Q: How does a small helical protein grip a site where greasy and aromatic side chains lie among charged groups and exposed loop backbone? The target is a bacterial GyrI-like small molecule binding domain-containing protein, and the binder has 79 residues.

Target sequence: MDTNQLPKMNMNASETGCCPSFNPEGWDNRAITFENKLFVKTKTRSIFHIPINMGSVFKRTMKNIEDAKASPSDSYLILSYDPSAWTSEHFIAIDKEVPNESTTTLTGKYQTKVFEGPYRDARKWVSQMAEHMKSSDKEMKKLYFFYTTCPKCLKYYGKNYVVAFAEVK

Starting binder: MSEEEYQKASPRLRHMYNVSQAFRQQLIDKLDEMAARFSDNPAILRVIEKLKDPDLSDENYEILAEELRKLIIAELARQ

Computed backbone of the complex, before any changes:
Amino acid sequence: MDTNQLPKMNMNASETGCCPSFNPEGWDNRAITFENKLFVKTKTRSIFHIPINMGSVFKRTMKNIEDAKASPSDSYLILSYDPSAWTSEHFIAIDKEVPNESTTTLTGKYQTKVFEGPYRDARKWVSQMAEHMKSSDKEMKKLYFFYTTCPKCLKYYGKNYVVAFAEVK
Amino acid sequence: MSEEEYQKASPRLRHMYNVSQAFRQQLIDKLDEMAARFSDNPAILRVIEKLKDPDLSDENYEILAEELRKLIIAELARQ
Repeated sequence: MDTNQLPKMNMNASETGCCPSFNPEGWDNRAITFENKLFVKTKTRSIFHIPINMGSVFKRTMKNIEDAKASPSDSYLILSYDPSAWTSEHFIAIDKEVPNESTTTLTGKYQTKVFEGPYRDARKWVSQMAEHMKSSDKEMKKLYFFYTTCPKCLKYYGKNYVVAFAEVK
Repeated sequence: MSEEEYQKASPRLRHMYNVSQAFRQQLIDKLDEMAARFSDNPAILRVIEKLKDPDLSDENYEILAEELRKLIIAELARQ
């Protein structure tokens, strides 16, 4: 896959008016390279790795991204990283700078794996992804999750998918 | 967000909002688990009850989450 390329995800063509059906084949067991890929970085508070103010933070942040017309037309990515049980960092992919937000870049190589199941399994998936990386002789620097499916879309499509992005050395 | 706001929202904003609501239900379930685990600690129970308020401001969420973190750390050290 080319540098900074993502599997296509057309948010404007979804049957639910929310997220499109997710095909894990394009996202599972892939090597993805970012080189100065542009993101808005924002933070939320958590209680034991469960975000508590994500809705209000993302409402403000997404409004600013949309007002700047910075959403990529054919892809969608939000990488969530928990530096602790009490804080989460979220990286929202954009294609140009967004006023009034913290714009940053990510550079690195990422190994992906798709998990299927309820959000409460995320701590189990952290352990499973770490074991997966070790079995592949890769050192994991940071682990991000992309929550591809919401409860409305789970009800419509029948499955909930989360993509792990393990940053490698 | 109101139903009117949701109907005007883009698919991306709808997705983020709906994901956040899934985490909200998970948080409530976790708070109930913690209330059972720390049933002998009235300060923890009081903060947990406040965190269940659906009208809680972002600032108050952050204050209460930090208070809960400190109280849990102190309780675990006592045990």

A: It has to cover nonpolar surface while giving partners to the polar groups it buries. All structures and binding outcomes here are computed predictions, not measurements.

Q: Call the best binder so far the parent sequence. Does a variant with glutamate in place of Arg46 bind more tightly?

A: No, predicted binding is essentially unchanged. Neither side chain at this position in the third helix keeps contact with the target, which may be why reversing the charge matters so little. The parent sequence stays.

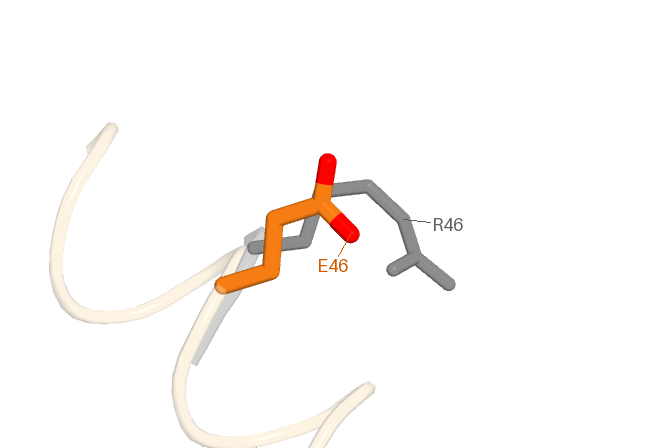
Glutamate in place of binder Arg46, with the old side chain gray and the new one orange; target residues, blue in close-ups, are too distant to appear. The close-ups each come from a single predicted structure, whose polar contacts are dashed; the text counts only contacts that most of the models share.

Q: What happens with lysine in place of Ala77?

A: Binding is expected to stay level. Neither residue engages the target from this spot in the fourth helix, and alanine is retained.

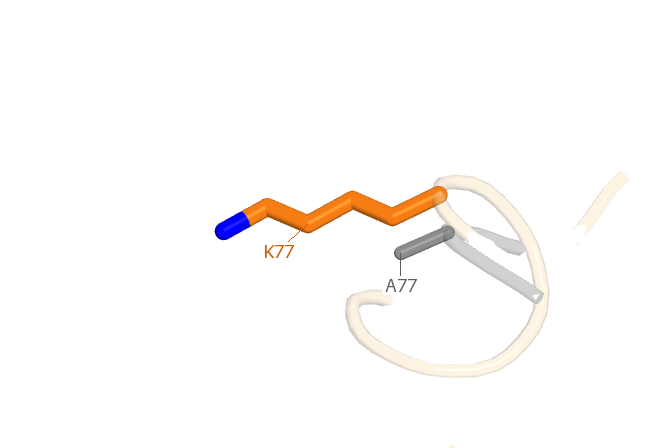
Lysine in place of binder Ala77, with no target residue near enough to draw.

Q: Is methionine in place of Tyr61 positive, negative or null for affinity?

A: Positive, by prediction. Both side chains lie against target Ile52 from the fourth helix. Nearby, binder Asp58 and Glu62 gain packing against target Asn53, so flexible methionine may let this helix settle differently. Met61 enters the parent sequence.

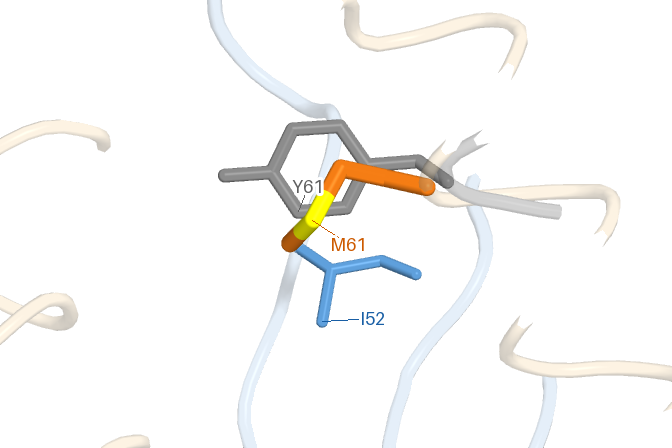
Methionine in place of binder Tyr61, beside target Ile52.

Q: Is valine in place of His15 better, worse or the same?

A: The same, as modelled. Histidine, in the second helix, touches target Met11, Cys19 and Tyr76 and hydrogen-bonds to Tyr76 and the Tyr147 backbone. Valine only rests against target Cys18 and Cys19. Perhaps those hydrogen bonds barely repay the cost of taking histidine out of water. His15 stays.

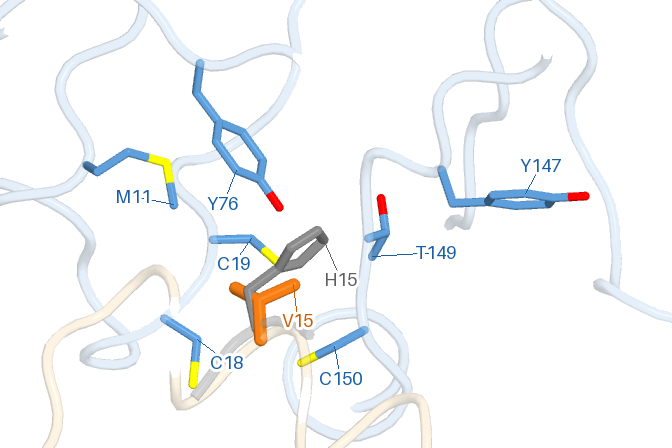
Valine in place of binder His15, near target Met11, Cys18, Cys19, Tyr76 and Tyr147.

Q: If leucine in place of Phe23 and aspartate in place of Glu62 were the only differences, would binding remain the same?

A: No, it is predicted to decrease. In the second helix, leucine keeps target Pro51 and Met54 and adds Ile50, but loses the aromatic partner Tyr119. In the fourth, aspartate trades a hydrogen bond to target Asn53 for a salt bridge with Arg45. Either loss could be responsible, and neither mutation is kept.

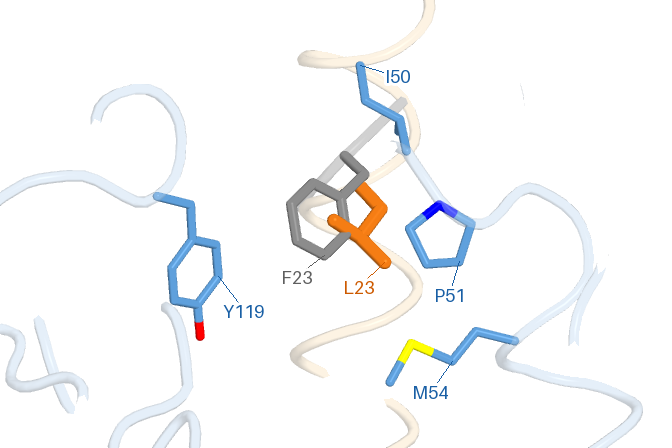
Leucine in place of binder Phe23, with target Ile50, Pro51, Met54 and Tyr119.

Q: Do glycine in place of Leu13 and isoleucine in place of Met34 tighten binding?

A: Yes, predicted binding is tighter, and both second-helix mutations are carried forward. Leucine lies against target Lys59 and Met62, whereas glycine only grazes Met62. Isoleucine keeps methionine's contact with target Phe48. Binder Met16 gains target Met62 and Ile92, suggesting that removing bulk lets it seat better, though neither mutation can be credited alone.

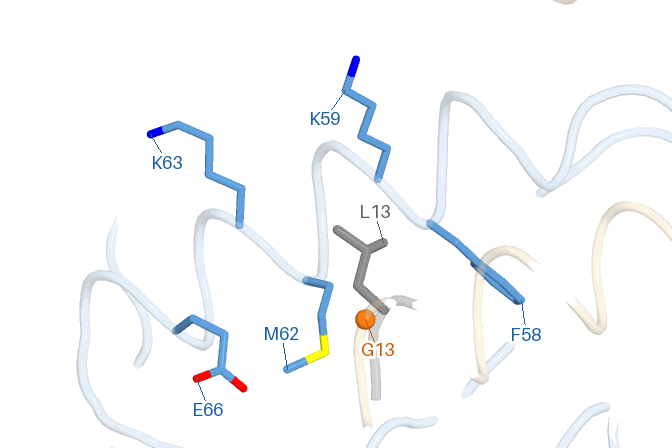
Glycine in place of binder Leu13, near target Phe58, Lys59 and Met62.

Q: What happens with valine in place of Arg14 and glutamine in place of Leu27?

A: Predicted binding deteriorates sharply, so both are dropped. Valine still touches target Cys18 but loses arginine's hydrogen bond to the Gly17 backbone. Farther along the second helix, glutamine hydrogen-bonds to the backbone of target Pro51 but gives up leucine's contacts with Ile47 and Ile52. A polar amide probably suits that greasy patch poorly, although losing arginine may also contribute.

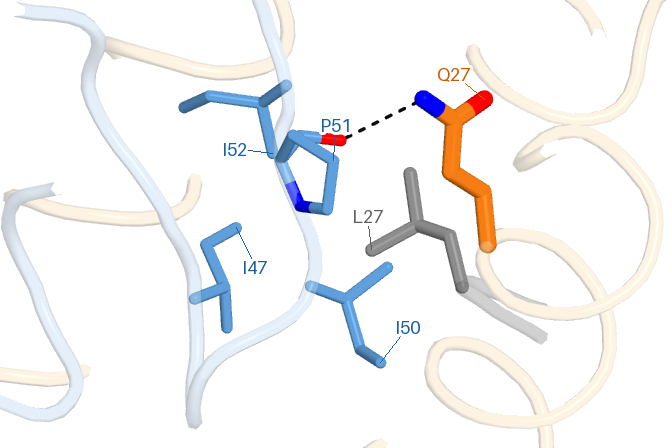
Glutamine in place of binder Leu27, with target Ile47, Ile50, Pro51 and Ile52.

Q: How do proline in place of Arg12 and glutamate in place of Arg14 rate for affinity?

A: Strongly negative, as computed. Arg12 lies along target Met11, Met62, Ser71 and Tyr76 and hydrogen-bonds to the backbone of Pro72 and Ser75. Proline retains only Met11, glutamate scarcely reaches target Gly17, and the binder shifts on the site. Neither new side chain can donate hydrogen bonds to backbone carbonyls, a plausible cause. Both arginines stay.

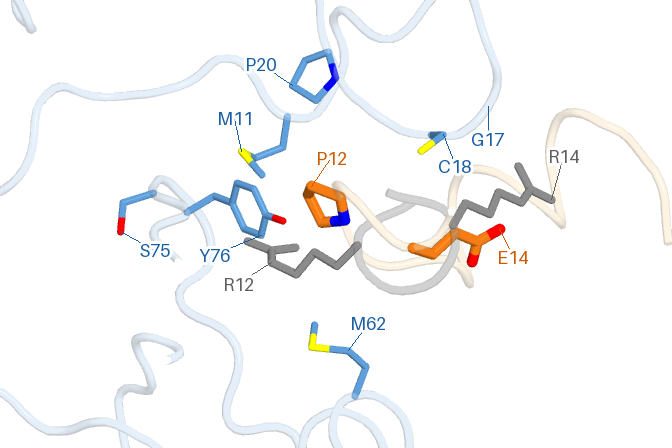
Proline and glutamate in place of binder Arg12 and Arg14, near target Met11, Gly17, Cys18, Ser75 and Tyr76.

Q: Is a variant with leucine in place of Gly13 and alanine in place of Ser20 better, worse or the same?

A: Worse in predicted binding, and it is set aside. Leucine regains target Lys59 and Met62, while alanine touches target Met54 as serine does. This fits the idea that bulk at position 13 hinders seating despite adding contacts, but alanine's share is unresolved.

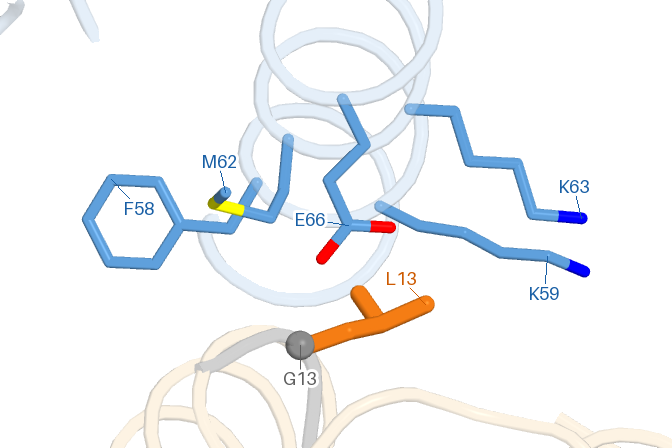
Leucine in place of binder Gly13, near target Phe58, Lys59 and Met62.

Q: With only tyrosine in place of Met61, would binding remain the same?

A: No, it is predicted to increase, so tyrosine returns to the parent sequence. It merely brushes target Ile52, which methionine packs against, so local contacts don't explain the gain. Elsewhere, binder Val19, Phe23 and Arg37 pick up target Tyr119, Ile50 and Phe48, respectively. Since methionine is favored in the starting sequence, the preference seems to depend on positions 13 and 34, or one of them.

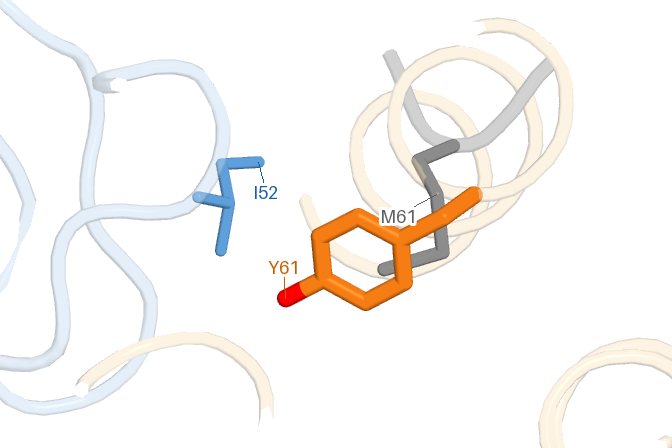
Tyrosine in place of binder Met61 beside target Ile52, with the old binder overlaid on the new pose.

Q: Does lysine in place of Arg12 give tighter binding?

A: No, computed binding hardly changes. Lysine keeps the hydrogen bonds to the backbone of target Pro72 and Ser75, along with most of the packing, and hydrogen-bonds to Ser71. Either long, positive donor appears adequate. Arg12 remains.

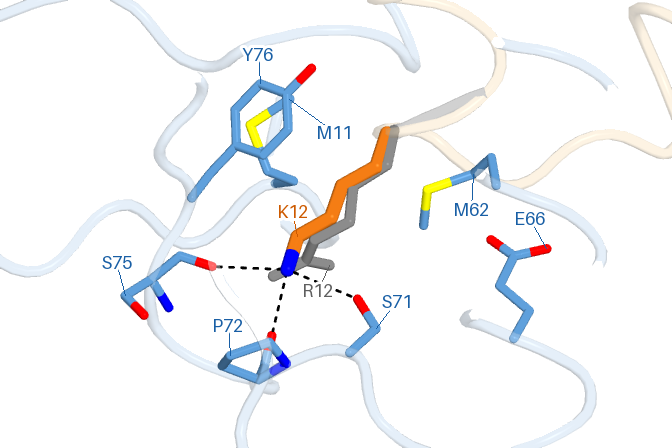
Lysine in place of binder Arg12, with target Met62, Ser71, Pro72, Ser75 and Tyr76.

Q: What happens with tryptophan in place of Phe23 and serine in place of Phe38?

A: Predicted binding stays about level. Tryptophan meets the same target residues as phenylalanine: Ile50, Pro51, Met54, Tyr119 and Tyr147. The patch apparently accepts a larger ring. Serine, late in the second helix, loses contact with target Phe48. Neither mutation is adopted.

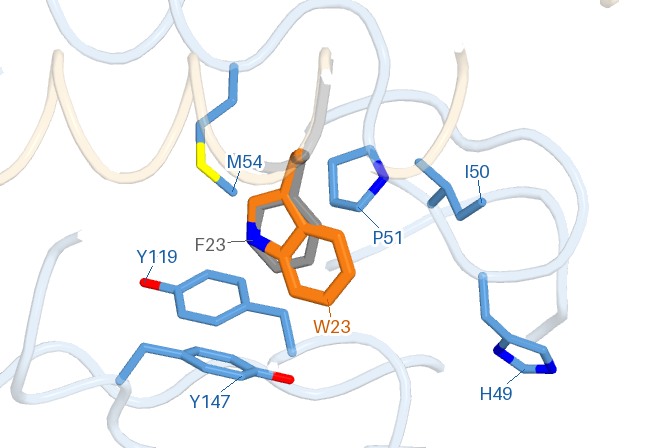
Tryptophan in place of binder Phe23, among target Ile50, Pro51, Met54, Tyr119 and Tyr147.

Q: Is alanine in place of Pro11, together with serine in place of Phe38, positive, negative or null?

A: Null, by prediction. At the start of the second helix, alanine keeps target Met11 and Cys18 but loses Gly17. Serine again lets go of target Phe48, and in both serine variants binder Lys30 picks up that ring, possibly compensating. The parent sequence is unchanged.

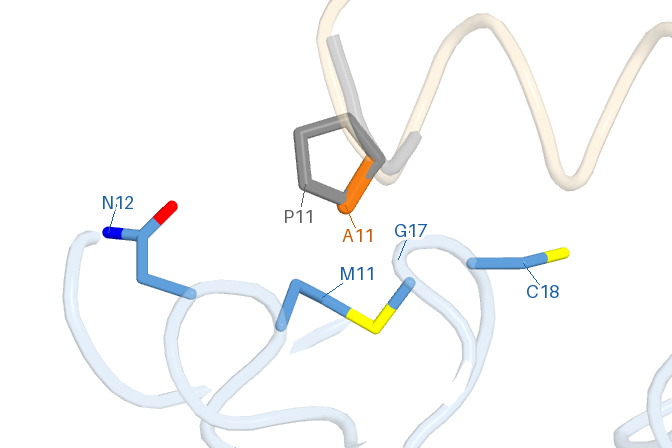
Alanine in place of binder Pro11, with target Met11, Asn12, Gly17 and Cys18.

Q: Is leucine in place of Glu62 better, worse or the same?

A: The same, as modelled. Leucine still touches target Asn53 but cannot make glutamate's hydrogen bonds to Ser56. Competition from water may make those bonds worth little. Glu62 stays.

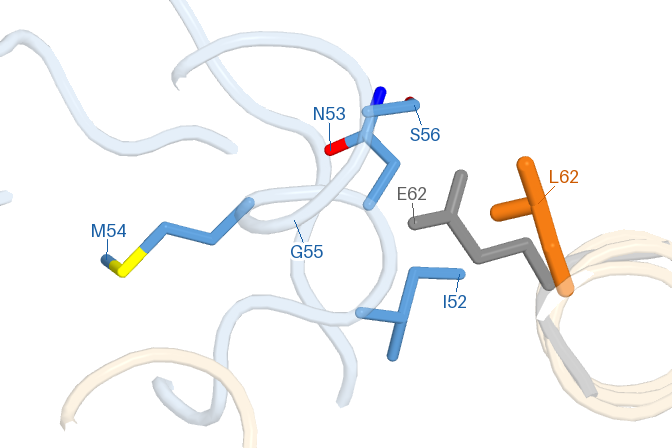
Leucine in place of binder Glu62, near target Ile52, Asn53 and Ser56.

Q: If glycine in place of Ser20 were the only difference, would binding remain the same?

A: Yes, that is the prediction. Serine rests on target Met54 from the second helix and glycine hardly reaches it, suggesting that this contact contributes little. Ser20 is retained.

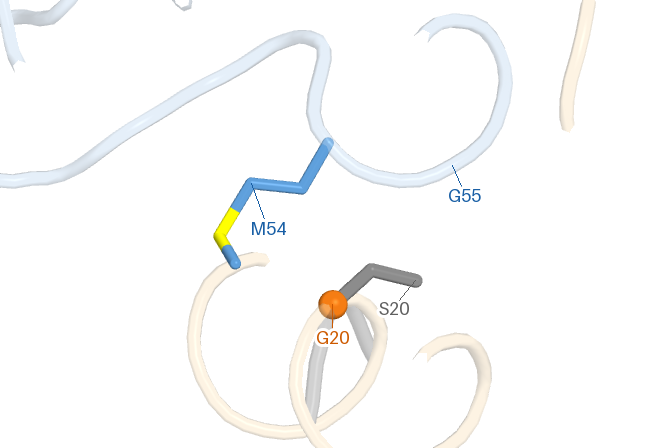
Glycine in place of binder Ser20, beside target Met54 and Gly55.

Q: Does the variant with isoleucine in place of Asn18 bind more tightly?

A: No, predicted binding is weaker. Isoleucine keeps this second-helix position's contact with target Cys150 and adds Lys152, so lost contacts are no explanation. A branched, greasy group may be a poorer neighbor for that lysine than an amide is. Asn18 stays.

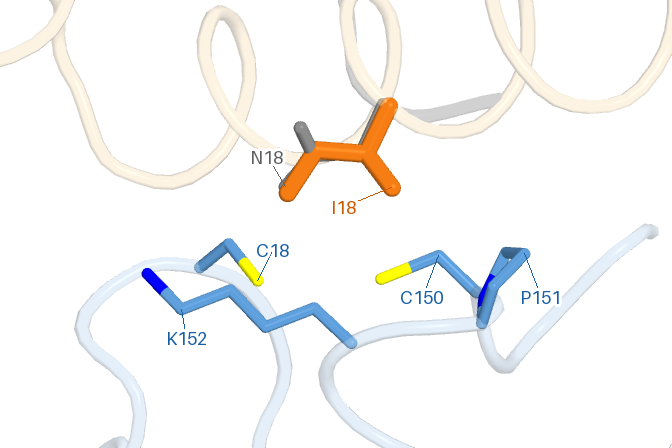
Isoleucine in place of binder Asn18, with target Cys18, Cys150, Pro151 and Lys152.

Q: What happens with arginine in place of Ser10?

A: Binding is expected to stay level. In the loop before the second helix, serine hydrogen-bonds to target Glu66. Arginine lies against that glutamate without forming a salt bridge, apparently an even exchange. Ser10 remains.

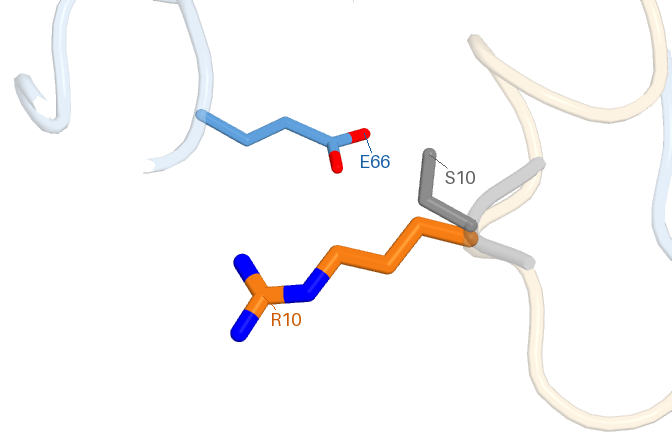
Arginine in place of binder Ser10, beside target Glu66.

Q: Which design is best overall?

A: The one with glycine in place of Leu13 and isoleucine in place of Met34, position 61 having returned to tyrosine. It is predicted to bind far better than the start, and its interface is modelled with confidence.

Final binder: MSEEEYQKASPRGRHMYNVSQAFRQQLIDKLDEIAARFSDNPAILRVIEKLKDPDLSDENYEILAEELRKLIIAELARQ

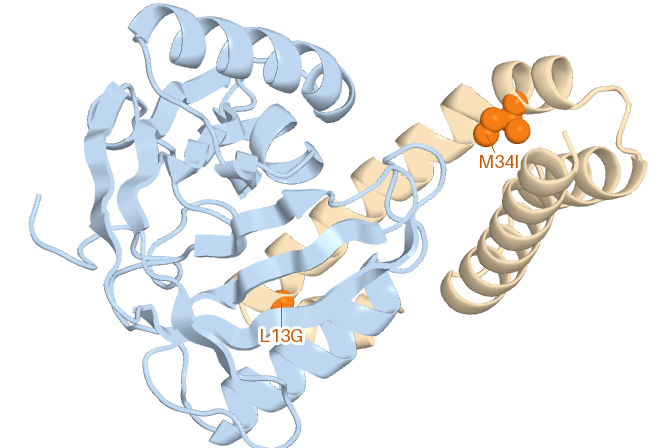
The final complex, with the target pale blue, the binder pale orange and side chains that differ from the start as orange spheres.

Q: What does this target want from a binder?

A: The predictions favor an interface carried mainly by the binder's second helix. Position 12 suits arginine or lysine, reaching the backbone of target Pro72 and Ser75, while binder Arg14 bonds to the backbone of target Gly17. Nonpolar packing comes from Met16 against target Phe58, Met62, Ile78 and Ile92, an aromatic ring at 23 against target Pro51, Met54 and Tyr119, and Leu27 against target Ile47. Glycine at 13 with isoleucine at 34 is favored as a pair, though Ile34 has no steady contact in the final model.

The fourth helix adds a salt bridge from Glu66 to target Arg45 and covers target Trp86 with Arg69, Ile72, Ile73 and Leu76, although no variant probes these. The preference at 61 depends on context, and binder positions 10, 11, 15, 20, 38 and 62 each tolerate some change.

The predictions argue against isoleucine for the polar Asn18. From paired mutations, and so less certainly, they also argue against removing the donors at 12 and 14, restoring bulk at 13, losing the ring at 23 or making 27 polar.